The nanobody covered a largely helical surface of its target, a CRAL-TRIO domain-containing protein from Euteleosteomorpha, where aromatic and aliphatic side chains lay beside a few basic ones. All structures and binding effects described here were computed, and none was measured.

Target sequence: MSVLEPFLRVLSHGGYYGDGMNDIIVFSSCYLPANSLENYQYVMDNLFRYVVGTLELMVTENYVIVYLCAGGQKDKVPGIGWLRECYTTIDRRLRKNLKGFYVVHPTWYIKALITIIKPFISSKFSRKLQFVDSLQDLSHLIPTEHVQIPDCVRQYDQKLSR

Starting nanobody, numbered sequentially rather than by an antibody scheme: QVQLQESGGGLVQPGGSLRLSCAASGSIPSNYVMGWYRQAPGKQREPVAISLSVSLGFYAEPVKGRFTISRDNAQNKVYLQMNSLKPEDTAVYYCWLLQVETLRESWGQGTQVTVSS

Folding the sequences together gives this model.
Amino acid sequence: MSVLEPFLRVLSHGGYYGDGMNDIIVFSSCYLPANSLENYQYVMDNLFRYVVGTLELMVTENYVIVYLCAGGQKDKVPGIGWLRECYTTIDRRLRKNLKGFYVVHPTWYIKALITIIKPFISSKFSRKLQFVDSLQDLSHLIPTEHVQIPDCVRQYDQKLSR
Amino acid sequence: QVQLQESGGGLVQPGGSLRLSCAASGSIPSNYVMGWYRQAPGKQREPVAISLSVSLGFYAEPVKGRFTISRDNAQNKVYLQMNSLKPEDTAVYYCWLLQVETLRESWGQGTQVTVSS
């Protein structure tokens, strides 16, 4: 029950845009448990319930998801089963109001998975997916002034840009 | 339901080459991809390469340019050609299959690759 407390920052609210009609929901890979964690599977199962339940409470109308992949940390990538359940839940329960899904600093693995699955997921969901290579590019898509960008993401982005 | 069997591992000197093979059998789905993961001692299992088509694939950065993944759709096999091997490539290599429509995974038992002088 408190076992999740170190990881609750994985999901955050980044403010609103479009006359207050669009919530900005941020998912940060940096804050995921390392897969070497004792009781990792138990923690990830409960984290899934937290993410889905909190997402349902955070959104009031339309929303976008900002998936911060930065670091590409090998030990902080959720298993495919976990990602499958997230996609299924969002597509079945939350898709209608989802306006964009921005995958920021995608790793080779995330790019591979999305490329492979895209023909087999709903076209309505797949049209909302965008790869975003920099925080500057992200700022052209949504206002980022209230998005709490983790230090690890900011440092990674600075090394890419000149 | 799907069984995966690896072969081709072994001991090799730095700079050498090995070719891993994996055969899928059992209830093979209509739409699937195959790939390779590895796990070094004391480290977490990590993806290495994923086959997109017969000759195209995605690669982890440390192996890009040195490893080549390919597949034989008729025999339901995937191969990993590993060239210019380094000691840091030492690991157990696992064959992996993803059923694309369900996103369900299947794993092989693993084959040891050891790169040492």

Initially, the binder's framework and CDR2 lay against target Trp108 and Tyr109, CDR1 met target Ile116 and Phe120, and CDR3 reached target Ile80, Arg84, Ile116, Ile117 and Phe120. Each candidate was compared with its parent, the best design at that point.

Leu103→Gly in CDR3 was predicted to diminish binding. The leucine had rested against target Arg84 and Ile117, with a backbone hydrogen bond to Arg84, whereas glycine only grazed target Ile80 and Gly81. Binder Glu101 took up a backbone hydrogen bond to that arginine, but binder Asn31 and Gln44 lost contacts, suggesting that the leucine had helped to seat the whole nanobody.

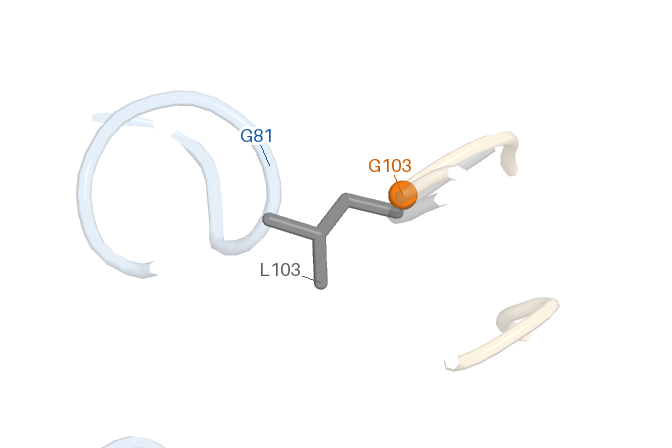
Leu103→Gly is shown near target Gly81, with the parent laid onto the new pose, the old side chain gray, the new residue orange and the target blue. In every panel, a dashed line is a polar contact in that particular model; a bond that most other predictions lack is treated as absent in the text.

With Ile50→Val in CDR2 and Thr102→Leu in CDR3, predicted affinity decreased sharply. Ile50 had lain against target Trp108 and Tyr109, while Thr102 had only brushed target Arg84. The candidate could not be placed reliably, and the two mutations' effects could not be separated.

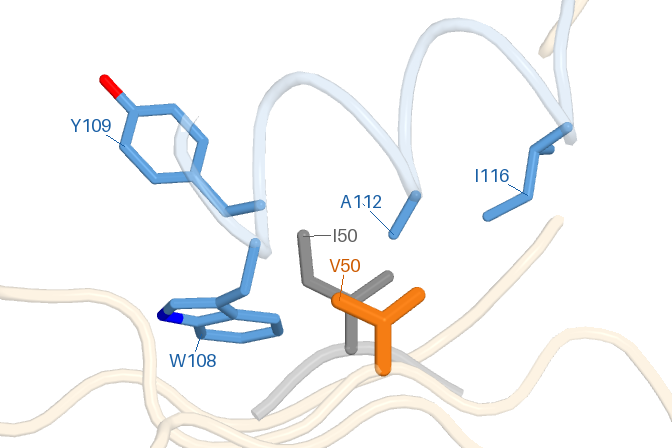
Ile50→Val is shown with target Trp108, Tyr109, Ala112 and Ile116.

Asn31→Trp in CDR1 was predicted to diminish binding greatly. Asparagine had contacted target Phe120, and no dependable binding mode emerged with tryptophan. Although aromatic rings often pair well, the indole may have been too bulky here.

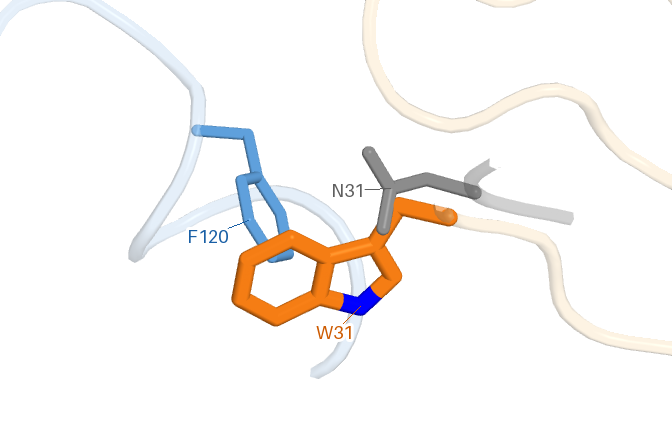
Asn31→Trp is shown beside target Phe120.

Thr102→Glu in CDR3 increased predicted affinity, and this candidate became the parent. Like threonine, glutamate made only marginal contact with target Arg84, while binder Val100 gained contact with target Ile117. Longer-range attraction between the carboxylate and the arginine may have helped, although no salt bridge appeared.

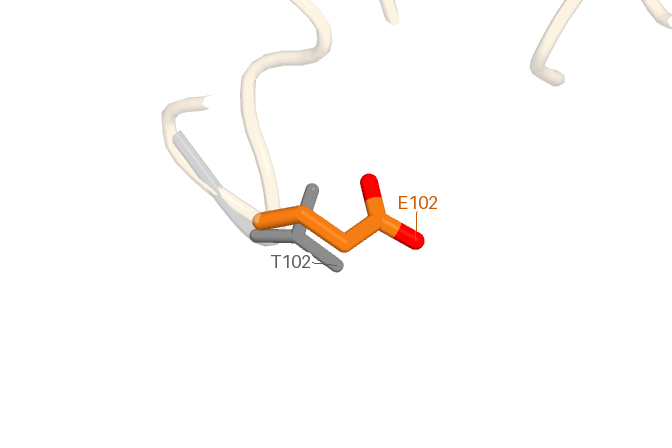
Thr102→Glu is shown with no target residue close enough to be drawn.

Ile50→Val alone caused a large decrease in predicted affinity, leaving no trustworthy pose. Valine is just one methylene smaller than isoleucine, so the fit against target Trp108 and Tyr109 appeared to depend on the full reach of this CDR2 side chain. This mutation could have sufficed to explain the earlier paired result.

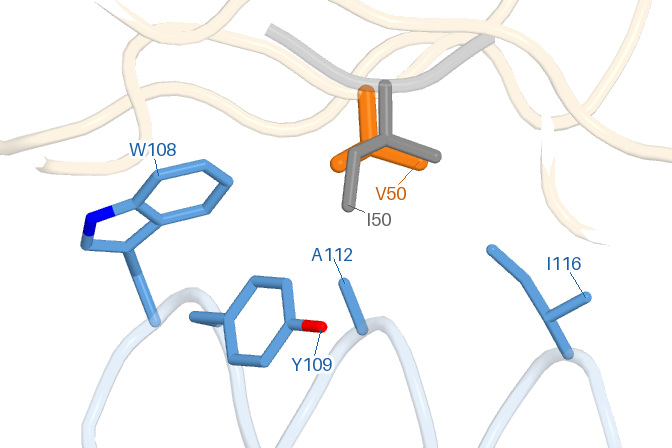
Ile50→Val is shown among target Trp108, Tyr109, Ala112 and Ile116.

Together, Asn31→Ser and Val33→Ser in CDR1 were predicted to boost binding, and both were carried forward. The serines kept the respective contacts with target Phe120 and Ile116. Binder Ile50 gained target Ala112, while binder Tyr37 and Phe58 lost packing against target Tyr109 and Ile116, respectively. Smaller side chains may have let the nanobody settle differently, but neither mutation could be credited alone.

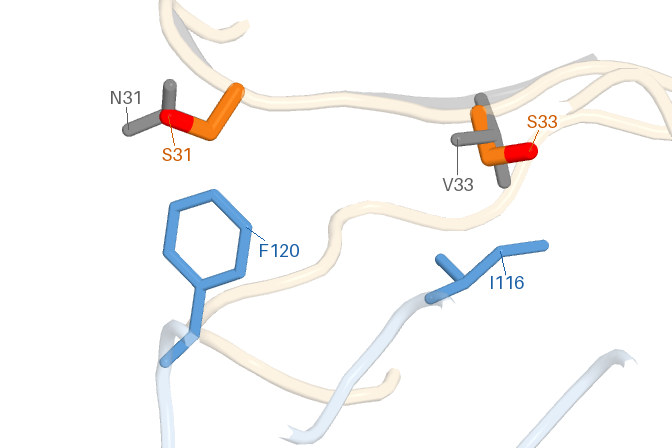
Asn31→Ser and Val33→Ser are shown with target Ile116 and Phe120.

The CDR3 pair Val100→Ala and Arg104→Asn decreased predicted affinity. Valine had touched target Ile116, Ile117 and Phe120, of which alanine retained only Phe120. Asn104 removed a positive charge near target Arg84, but any relief from repulsion was probably outweighed by the lost hydrophobic contact.

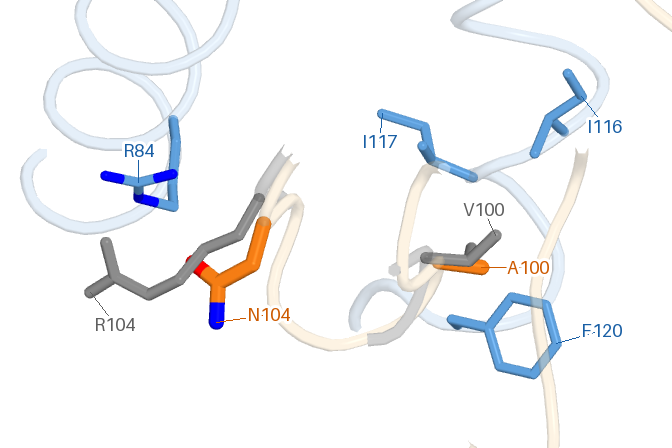
Val100→Ala and Arg104→Asn are shown with target Arg84, Ile116, Ile117 and Phe120.

Combining Ser31→Leu in CDR1 with Ser51→Asn in CDR2 was predicted to diminish binding markedly. Position 31 still met target Phe120, and position 51 still skimmed target Ile116. However, binder Ile50 lost target Ala112 and binder Glu101 lost target Phe120, suggesting that added bulk at either site had shifted the interface.

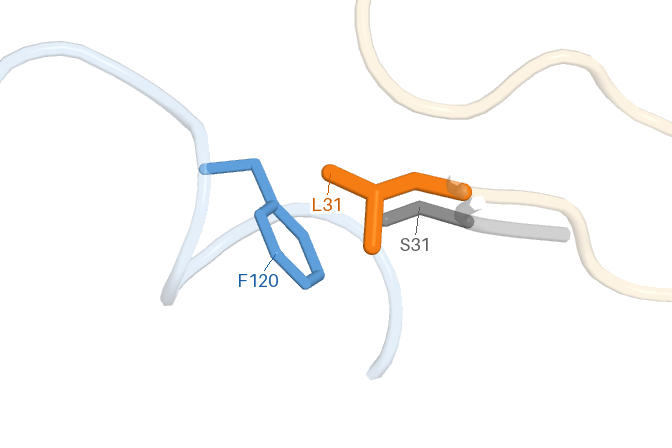
Ser31→Leu is shown next to target Phe120.

After Glu105→Thr in CDR3, predicted affinity decreased steeply. Both side chains lay against target Ile80; elsewhere, binder Tyr37 regained packing with target Tyr109 and binder Ile50 lost target Ala112. These modest changes did not explain the size of the effect.

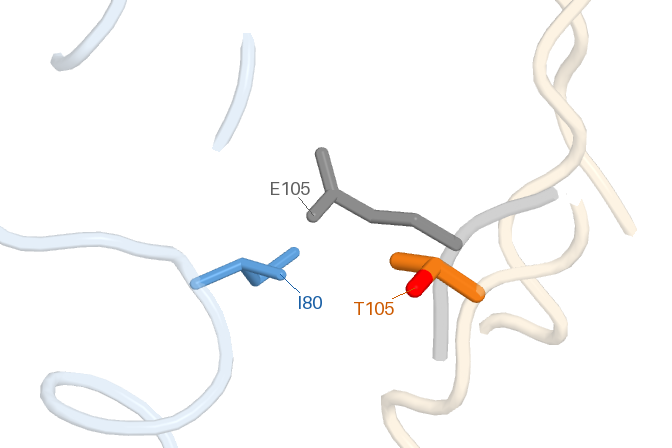
Glu105→Thr is shown with target Ile80.

Glu105→Arg was predicted to diminish binding severely. The parent's glutamate had contacted target Ile80, but the arginine candidate had no reliable pose. Taken with the threonine result, this suggested that the site favored glutamate's negative charge, its shape, or both.

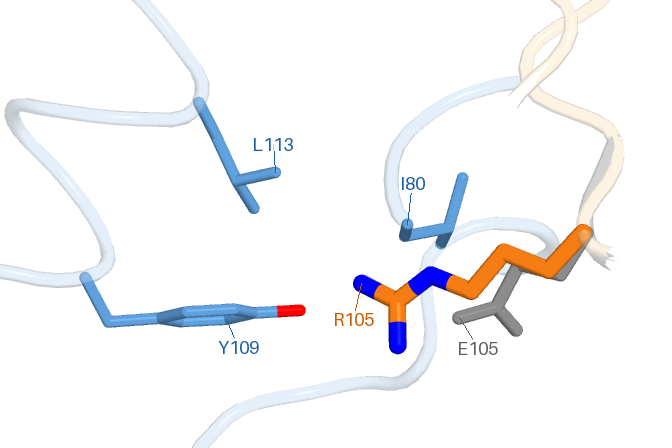
Glu105→Arg is shown with target Ile80, Tyr109 and Leu113, with the candidate laid onto the parent's pose.

Leu52→Tyr in CDR2 greatly decreased predicted affinity. Leucine had made only glancing contact with target Thr115 and Ile116, yet with tyrosine the complex could not be modelled with confidence. There may have been too little room for a rigid ring.

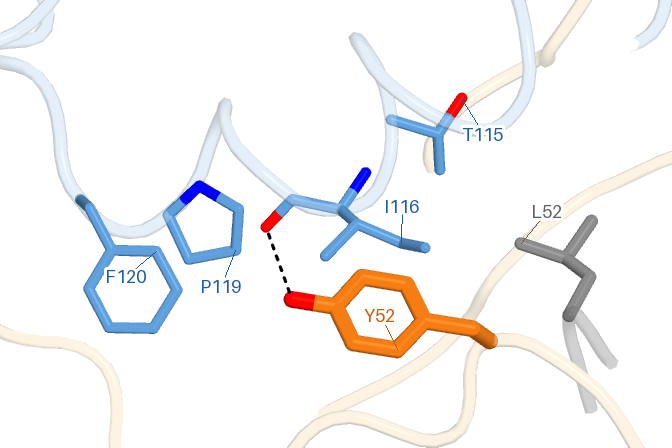
Leu52→Tyr is shown near target Thr115, Ile116, Pro119 and Phe120.

Phe58→Met in CDR2, together with Leu103→Gln in CDR3, was predicted to diminish binding substantially. Phe58 had covered target Trp108, Ala112 and Thr115, and Leu103 had met target Arg84 and Ile117. No convincing pose remained, and the loss of the ring, the added polarity at position 103, or both could have been responsible.

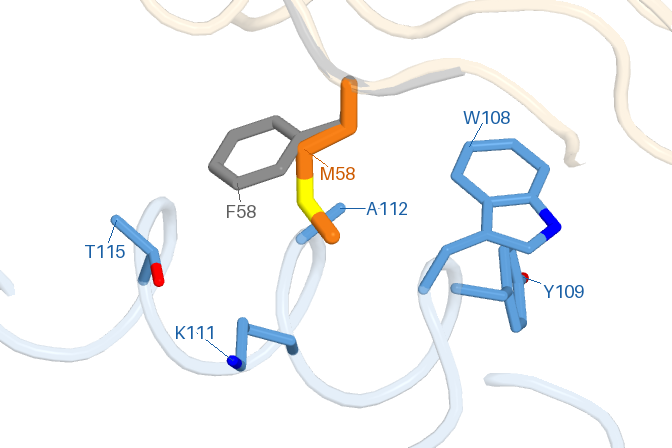
Phe58→Met is shown on the parent's pose with target Trp108, Tyr109, Lys111, Ala112 and Thr115.

Arg104→Gln in CDR3 left predicted affinity essentially unchanged, and the parent was retained. Glutamine removed the like charge near target Arg84 and scarcely touched that residue, implying that the apparent repulsion had cost little.

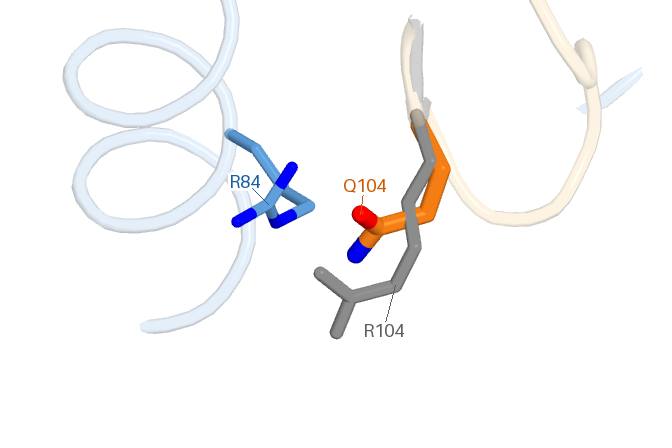
Arg104→Gln is shown beside target Arg84.

With Ser31→Trp in CDR1, predicted affinity decreased sharply. Tryptophan kept the contact with target Phe120, but binder Ile50 parted from target Ala112 and binder Arg104 no longer lay close to target Arg84. As with the earlier tryptophan and leucine candidates, bulk at position 31 seemed to disturb the fit.

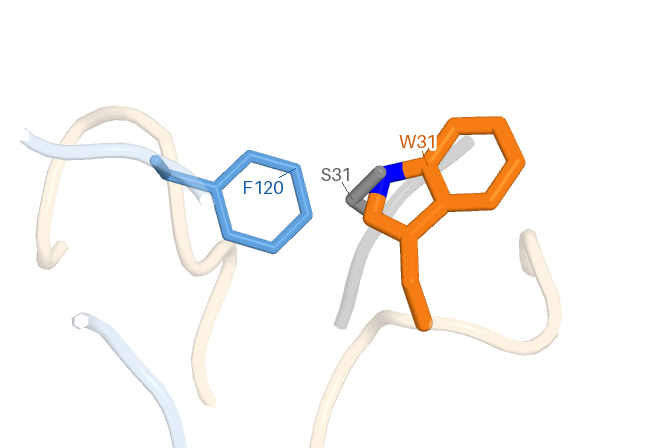
Ser31→Trp is shown with target Phe120.

Ser33→Asn in CDR1 and Phe58→Leu in CDR2 were jointly predicted to diminish binding. Position 33 stayed against target Ile116, while Leu58 kept target Trp108 and Ala112 but lost Thr115. Leucine probably covered this helix less well than the ring had, although an effect of the asparagine could not be excluded.

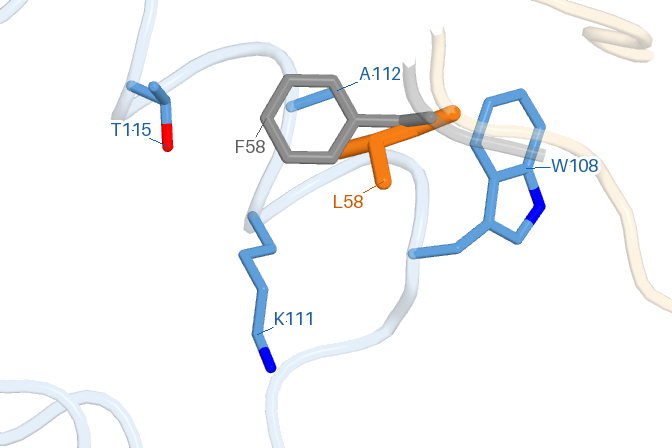
Phe58→Leu is shown with target Trp108, Lys111, Ala112 and Thr115.

Leu103→Trp in CDR3 was predicted to boost binding and was kept. Tryptophan preserved the packing against target Arg84 and Ile117 and extended it to target Ile80, Leu83 and Tyr87. The backbone hydrogen bond to target Arg84 disappeared, binder Arg104 no longer lay close to that residue, and binder Gln44 lost target Asn35. The broad indole probably filled a largely hydrophobic patch that leucine had only partly covered and glycine had left open.

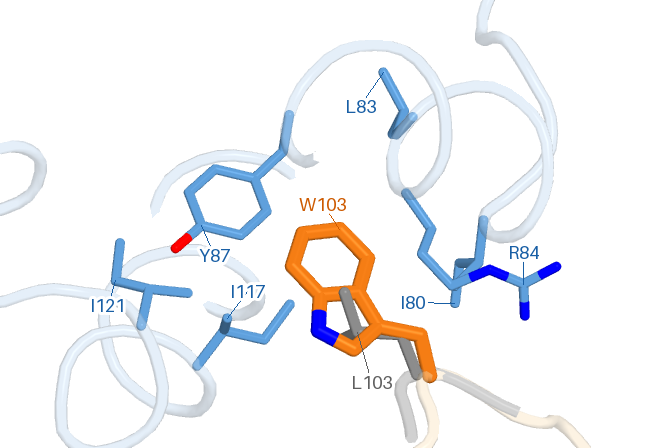
Leu103→Trp is shown among target Ile80, Leu83, Arg84, Tyr87, Ile117 and Ile121.

This candidate was the best overall, combining Asn31→Ser, Val33→Ser, Thr102→Glu and Leu103→Trp. Its predicted affinity had increased greatly over that of the starting nanobody, and its interface was modelled with confidence.

Final sequence: QVQLQESGGGLVQPGGSLRLSCAASGSIPSSYSMGWYRQAPGKQREPVAISLSVSLGFYAEPVKGRFTISRDNAQNKVYLQMNSLKPEDTAVYYCWLLQVEEWRESWGQGTQVTVSS

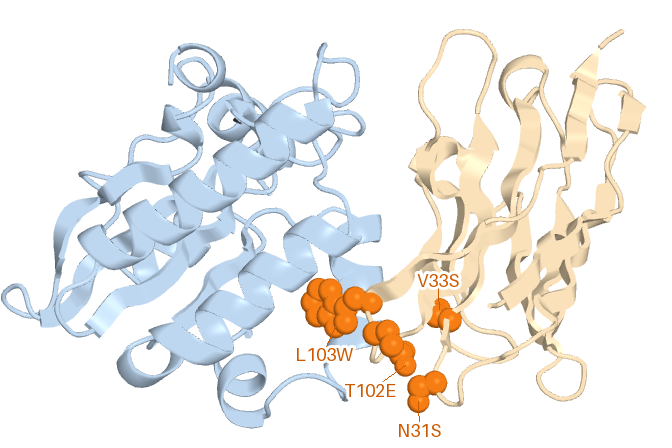
The final complex is shown with the target pale blue, the binder pale orange and the side chains that differ from the start as orange spheres.

The predictions favored a binder that covered the target's helices with well-fitted hydrophobic side chains. In CDR3, this meant a large aromatic residue at position 103 against target Ile80, Leu83, Arg84, Tyr87 and Ile117, and probably valine at 100 against target Ile116, Ile117 and Phe120. Around target Trp108, Tyr109 and Ala112, it meant isoleucine at binder position 50 and probably phenylalanine at 58, supported by the untested framework residues Tyr37, Pro47 and Ala60. Glutamate was preferred at binder positions 102 and 105, and small serines as a pair at 31 and 33, while 104 accepted arginine or glutamine. The predictions argued against bulk at 31, tyrosine at 52, shortening to valine at 50, glycine at 103, and threonine or arginine at 105.